Engineer: The surface this nanobody covers is a patch of strands and adjoining loops on a DUF2917 family protein from Betaproteobacteria.

The target sequence is: MDLRTESAVLELQPGQVIALDDAQGTSVRARCGALWLTEEGQTQDFVLGAGERRVIASRGRTLIQAMQTSWVSIRPTQFA

The starting nanobody is: EVQLVESGGGLVQAGGSLRLSCVASGISLDNYPMAWYRQPPGNERDWVATISRYNTFYADSVKGRFTVSRDNAKNTLYLQMNSLEPEDTATYYCWDMRRGIWGQGTLVTVSS

Predicted complex (target, then binder):
């Protein structure tokens, strides 16, 4: 069992995309900038502004695209 | 076999307009996020526009001039390009974001 709680912090340029598969429970937070987030099987998309976060709800593929230069934290839910 | 085929590129004078098409076969574009990217000669591929089920997004350099749309009945993604500038000269690619499939591109040349 990996007990680390490290999160990845990524810098994304406008139009760059992260794909996450089977990531239910993973937290995505926009530290700055703006992110568009869509989950396969969900009926709506989300735009995350600075300080906002969303926990991935589905097991499908999640796409995260930067709408402007953005800093993104991605944290698996290991100790919830 | 899954393919995306772009068309509608060509030579146009600055200030002109073009409409690009991206026809999908072997997959449905319905409700899938799609994007347009472009690669200027000798440069990296740049994001142009994204269309999802509910939203459209544009790079700042094309906002107000370009419009992305789709016709689900024809399984076709469009890019309407107005007020073209020489800096818009590039090969334009469509991209199926969820499946990771790129088209082969269509060349747009804008002359001054």
């Amino acid at each position: 069992m990996d007990l680390r709680t490290e999160s990845a912090v990524l810098e994304l340029q406008p139009g760059q995309v992260i794909a996450l598969d089977d990531a239910q429970g993973t937290s995505v937070r926009a530290r700055c900038g703006a992110l568009w987030l869509t989950e396969e099987g969900q009926t709506q998309d989300f735009v995350l502004g600075a300080g906002e976060r969303r926990v991935i709800a589905s097991r499908g593929r999640t796409l995260i695209q930067a709408m402007q230069t953005s800093w993104v934290s991605i944290r698996p839910t290991q100790f919830a | 076999e899954v393919q995306l085929v772009e068309s509608g590129g060509g030579l146009v004078q600055a200030g002109g307009s073009l409409r690009l098409s991206c026809v999908a076969s072997g997959i449905s574009l319905d409700n899938y996020p799609m994007a347009w990217y472009r690669q200027p000669p000798g440069n990296e591929r740049d994001w142009v526009a994204t269309i999802s089920r509910y939203n459209t997004f544009y790079a700042d350099s094309v906002k107000g001039r370009f419009t992305v749309s789709r016709d689900n009945a024809k399984n076709t993604l469009y890019l309407q390009m107005n007020s073209l500038e020489p800096e818009d000269t590039a090969t334009y690619y469509c991209w199926d974001m969820r499946r990771g499939i790129w088209g082969q591109g269509t060349l747009v040349t804008v002359s001054s």

What lies in that patch?

Analyst: The target's strands contribute Val17, Trp36, Val47, Arg61, Leu63 and Gln65, among others, and its loops add Glu40, Thr43, Asp45 and Met67. Numbering is sequential along each chain, without an antibody scheme. All structures and binding changes here are computed predictions rather than measurements. Each variant is compared with the baseline, the best design so far.

Engineer: The binder's Arg98, in CDR3, rests against target Glu40 and hydrogen-bonds to the backbone of Arg61. Suppose Arg98→His is introduced. What happens to binding?

Analyst: It probably weakens sharply. The variant has no reliable modelled placement on the target, so there are no new contacts to explain the loss.

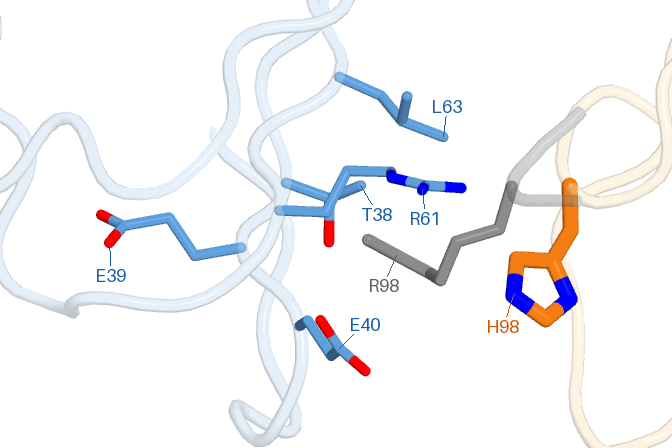
Arg98→His near target Glu40 and Arg61, with the old side chain gray, the new one orange and target residues blue. In every panel, a dashed line is a polar contact in that particular model; the text counts only contacts that most of the models share.

Engineer: Phe57, in the binder's CDR2, lies against target Trp36, Val47 and Met67. Is Phe57→Val harmful or helpful?

Analyst: Very harmful, the prediction says, and no dependable arrangement emerges. Valine is also hydrophobic, but may be too short to span those three side chains.

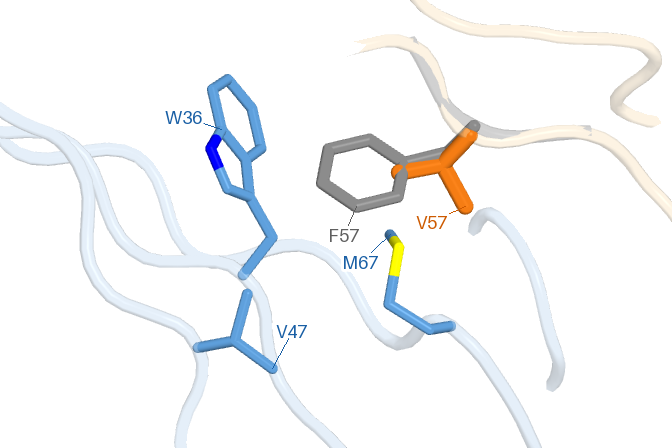
Phe57→Val laid onto the earlier design's pose, beside target Trp36, Val47 and Met67.

Engineer: Ser52, also in CDR2, touches target Trp36 and hydrogen-bonds to Asp45. Does Ser52→Asp strengthen the hold?

Analyst: No, predicted binding gets far weaker. The placement is uncertain, but replacing a hydroxyl with a carboxylate beside target Asp45 plausibly turns a hydrogen bond into repulsion.

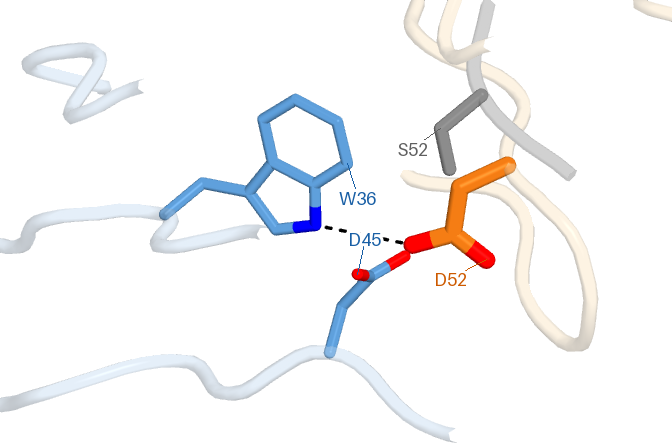
Ser52→Asp with target Trp36 and Asp45.

Engineer: CDR2's Tyr54 leans on target Thr43 and Gln44 and hydrogen-bonds to the Thr43 backbone. Does Tyr54→Met reduce the hold?

Analyst: Yes, the modelled hold is greatly reduced. Methionine lacks the ring and hydroxyl, but without a trustworthy structure it is unclear whether either loss is responsible.

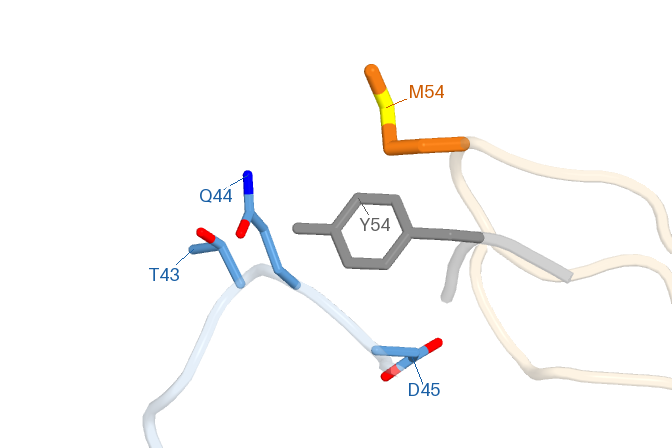
Tyr54→Met with target Thr43, Gln44 and Asp45.

Engineer: Next door, the binder's Asn55 only grazes target Asp45. Is Asn55→Arg expected to increase affinity?

Analyst: Yes, an increase is expected, and this variant becomes the baseline. Arg55 lies along target Asp45 and Val47 and forms a salt bridge with Asp45. Its length and positive charge probably turn a marginal contact into a useful one.

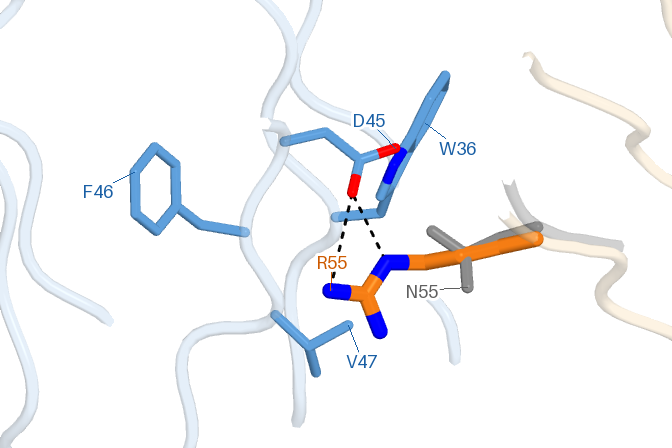
Asn55→Arg with target Trp36, Asp45 and Val47.

Engineer: With Arg55 in place, binder Phe57 still meets target Trp36, Val47 and Met67. Does Phe57→Tyr make it bind better?

Analyst: No, it is predicted to bind far worse, with no convincing fit. Tyrosine adds only a hydroxyl, which suggests this greasy spot lacks either room or a partner for a polar group.

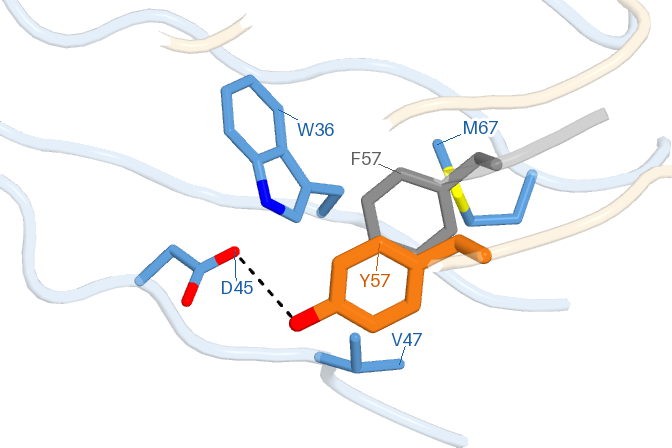
Phe57→Tyr with target Trp36, Val47 and Met67.

Engineer: Binder Ser52 and Phe57 both touch target Trp36, while Arg98 now just bonds to target Arg61 through its own backbone. Suppose Ser52→Pro + Phe57→Arg + Arg98→Lys go in together. What happens?

Analyst: Binding likely falls steeply, and the complex is left unresolved. Proline removes the hydroxyl that bonds to target Asp45, and arginine brings charge to a hydrophobic spot, but no single mutation can be blamed.

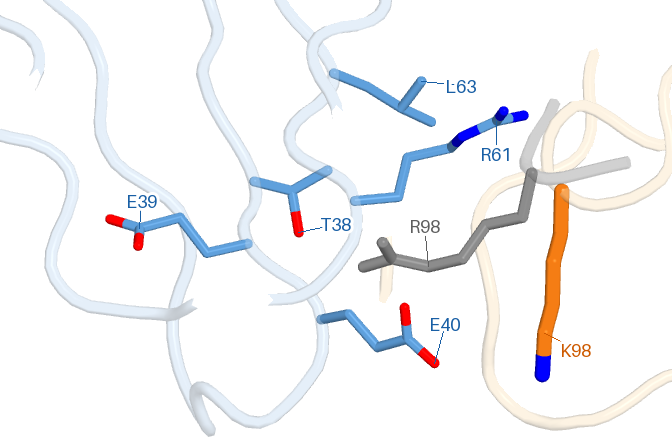
Arg98→Lys with target Glu40, Arg61 and Leu63.

Engineer: Given that backbone bond to target Arg61, is Arg98→Thr alone harmful or helpful?

Analyst: Neither; it is predicted to be roughly neutral, so the baseline keeps arginine. Thr98 makes the same bond, presumably because a main-chain contact does not require a long side chain.

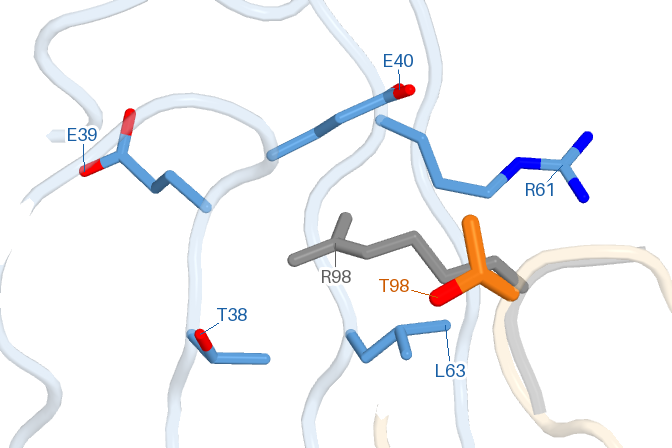
Arg98→Thr with target Glu40, Arg61 and Leu63.

Engineer: CDR2's Thr50 touches target Gln65 and hydrogen-bonds to it. Does Thr50→Ser strengthen the hold?

Analyst: No, computed binding gets weaker. Ser50 keeps the hydrogen bond, but rests against target Trp36 instead of Gln65. Threonine's methyl group may fill space or steady the hydroxyl.

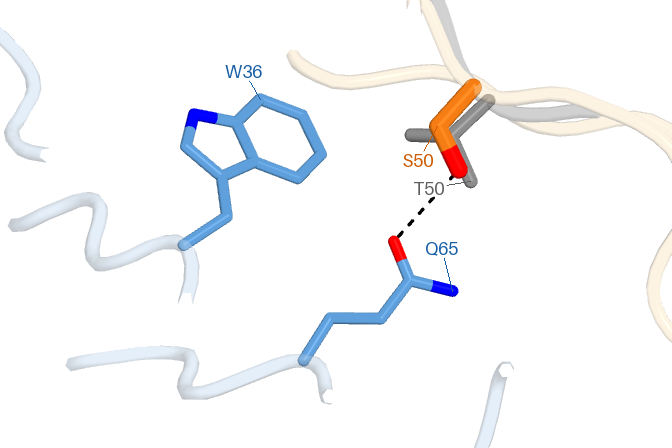
Thr50→Ser with target Trp36 and Gln65.

Engineer: CDR1's Tyr32 has no lasting target contact, Tyr54 touches and bonds to target Thr43, and Arg98 has its backbone bond. Does Tyr32→Lys + Tyr54→Ile + Arg98→His reduce the hold?

Analyst: No, the predicted hold becomes firmer, and all three join Arg55 in the baseline. Lys32 makes no steady contact, while Ile54 sits against target Asp45. His98 keeps the backbone bond and meets target Glu40 and Leu63, and binder Met97 now reaches Leu63 too. The added packing may help, though the credit cannot be divided. Arg98→His alone fares badly in the starting design, so its effect seems to depend on the surrounding sequence.

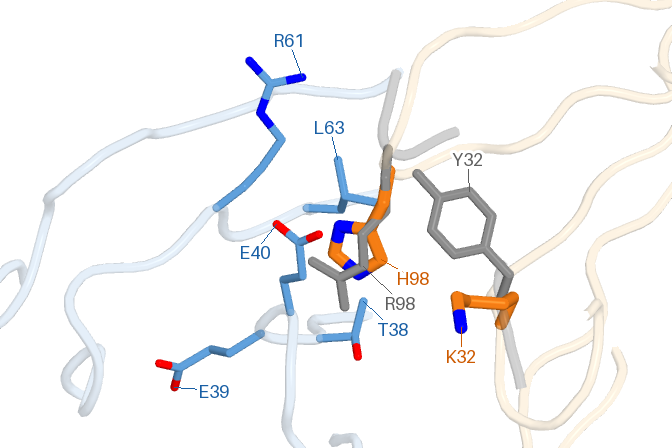
Arg98→His and Tyr32→Lys, with target Glu40, Arg61 and Leu63.

Engineer: Besides those His98 contacts, CDR2's Arg53 brushes target Thr43, and CDR3's Arg99 has no steady partner. Is Arg53→Thr + His98→Glu + Arg99→His expected to increase affinity?

Analyst: No; a large decrease is expected. Thr53 and His99 engage as little as their predecessors. Glu98 keeps the backbone bond but puts negative charge near target Glu40, and binder Met97 loses target Leu63. Repulsion is a plausible cause, though the variant also removes two positive charges.

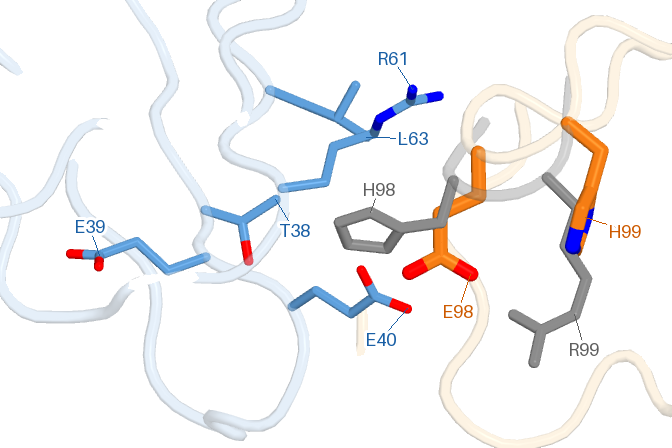
His98→Glu and Arg99→His, with target Glu39, Glu40 and Arg61.

Engineer: Binder Pro33, in CDR1, joins Thr50 and Arg55 around target Trp36. Thr50 also bonds to target Gln65, and Arg55 pairs with Asp45. Does Pro33→Asp + Thr50→Asp + Arg55→Glu improve binding?

Analyst: No, modelled binding is far worse, with no settled placement. Three carboxylates around an aromatic ring are probably costly to bury, and Glu55 would face a like charge in target Asp45.

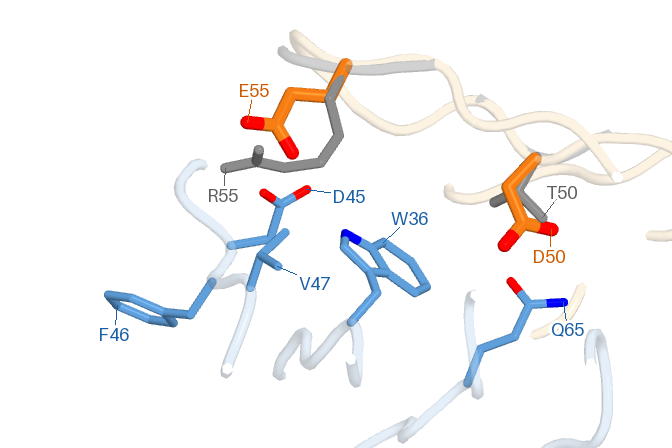
Arg55→Glu and Thr50→Asp laid onto the earlier design's pose, with target Trp36, Asp45 and Gln65.

Engineer: Binder His98 contacts target Glu40, Leu63 and Arg61. Suppose His98→Arg restores the original residue. What happens?

Analyst: Probably little change, so histidine stays. Arg98 keeps those contacts and adds a hydrogen bond to the Arg61 backbone, while binder Met97 shifts from target Leu63 to Gln65. This suggests histidine itself is not essential to the earlier three-mutation gain.

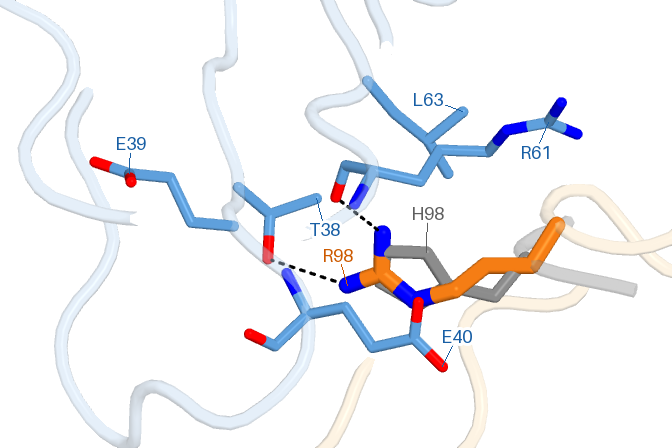
His98→Arg with target Glu40, Arg61 and Leu63.

Engineer: CDR3's Met97 nestles against target Trp36 and Leu63. Is Met97→Trp harmful or helpful?

Analyst: Strongly harmful in the prediction, which yields no credible complex. A rigid double ring may not fit where flexible methionine does.

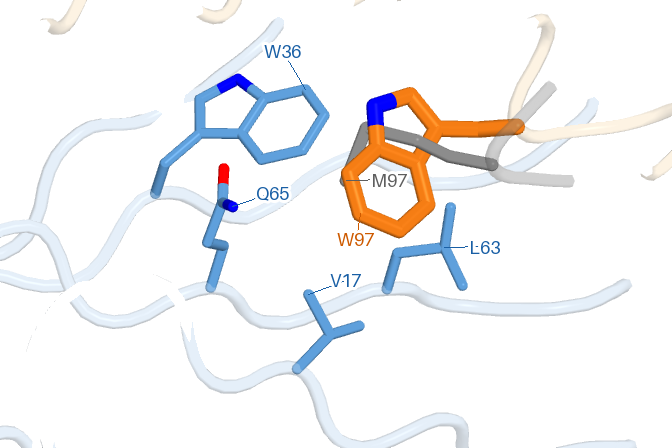
Met97→Trp with target Val17, Trp36, Leu63 and Gln65.

Engineer: Binder Phe57 covers target Trp36 and Met67, Met97 meets Trp36 and Leu63, and Arg99 remains unengaged. Does Phe57→Ile + Met97→Ser + Arg99→Tyr strengthen the hold?

Analyst: No, predicted binding gets much weaker, and the binder cannot be placed with confidence. Trimming two hydrophobic contacts around target Trp36 is a likely reason, though the mutations' effects are not separated.

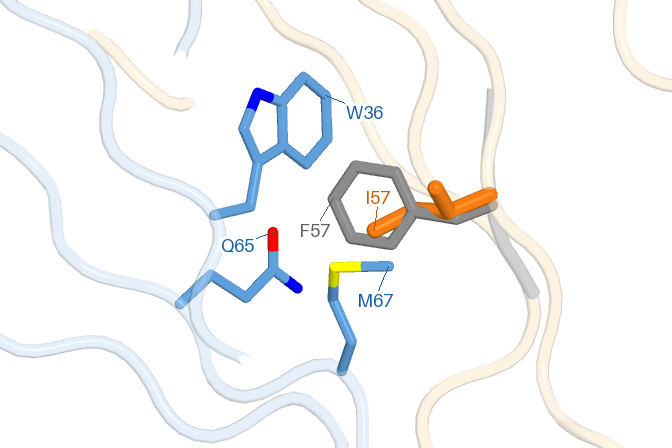
Phe57→Ile with target Trp36, Gln65 and Met67.

Engineer: The binder's Pro33 sits against target Trp36. Does Pro33→Gly reduce the hold?

Analyst: Yes, the computed hold drops greatly, leaving the geometry in doubt. Glycine removes the contacting ring and may also loosen CDR1.

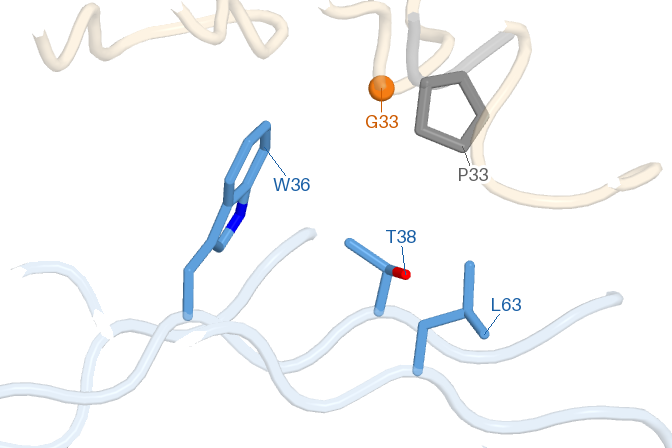
Pro33→Gly with target Trp36, Thr38 and Leu63.

Engineer: Binder Thr50 touches target Trp36 and bonds to Gln65. Is Thr50→His expected to increase affinity?

Analyst: No; a large decrease is expected. Yet His50 keeps both contacts, binder Arg53 gains a bond to the target's Thr43 backbone, and Met97 trades target Leu63 for Gln65. These contacts do not explain the drop, though the larger ring may strain the fit.

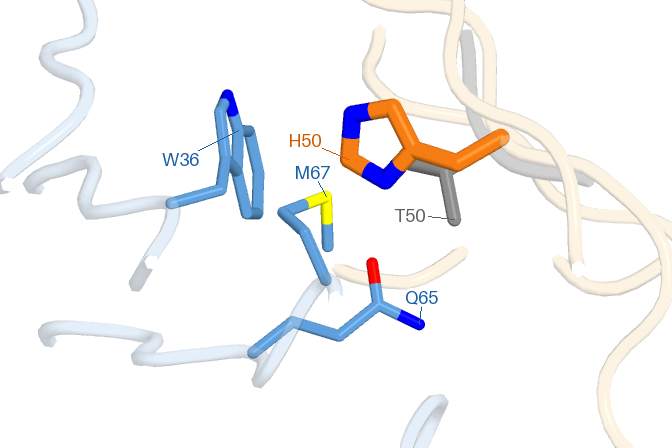
Thr50→His with target Trp36, Gln65 and Met67.

Engineer: Binder Pro33, Ser52 and Arg55 all border target Trp36, and the latter two bond to Asp45. Does Pro33→Leu + Ser52→Ile + Arg55→Val make it bind better?

Analyst: No, it is predicted to bind far worse, with no clear docking position. The substitutions remove both polar partners of target Asp45 and may crowd Trp36.

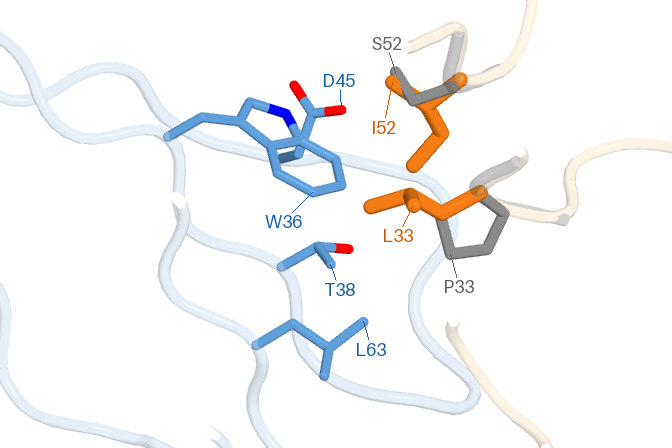
Pro33→Leu and Ser52→Ile laid onto the earlier design's pose, with target Trp36 and Asp45.

Engineer: Which design comes out best overall?

Analyst: The one carrying Tyr32→Lys + Tyr54→Ile + Asn55→Arg + Arg98→His. Its predicted binding is far better than the starting design's, though confidence in the modelled interface is only moderate.

Its sequence is: EVQLVESGGGLVQAGGSLRLSCVASGISLDNKPMAWYRQPPGNERDWVATISRIRTFYADSVKGRFTVSRDNAKNTLYLQMNSLEPEDTATYYCWDMHRGIWGQGTLVTVSS

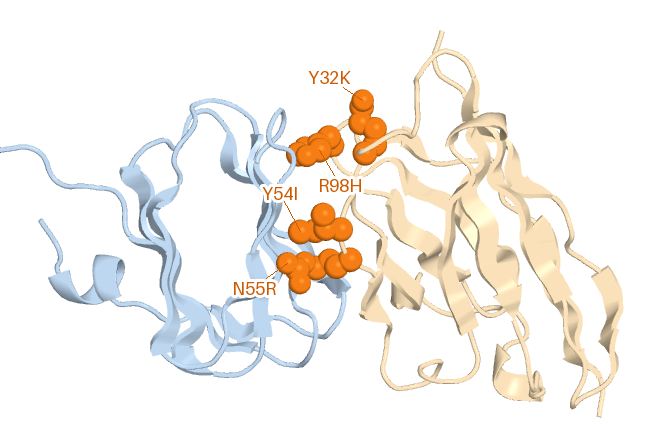
The final complex, with the target pale blue, the binder pale orange and side chains that differ from the start as orange spheres.

Engineer: So what does this target want from a binder?

Analyst: The predictions favor a close fit around target Trp36, supplied by binder Pro33, Thr50, Ser52, Arg55, Phe57 and Met97. That means a compact ring at 33, phenylalanine's plain aromatic ring at 57 and a flexible hydrophobic chain at 97. At 50, threonine bonds to target Gln65 and does better than either smaller serine or larger histidine. Target Asp45 is best served by a small hydroxyl at 52 and a long, positive side chain at 55, the one gain traced to a single mutation.

Binder Tyr37, Trp47 and Trp95 extend the interface over target Pro14, Gly15 and Val17, though no variant tests them. Position 98 bonds through its backbone and, depending on the surrounding sequence, accepts arginine, threonine or histidine.

The predictions argue against acidic residues facing target Asp45 or Glu40, and against shrinking, enlarging or adding polarity to the hydrophobic side chains around target Trp36.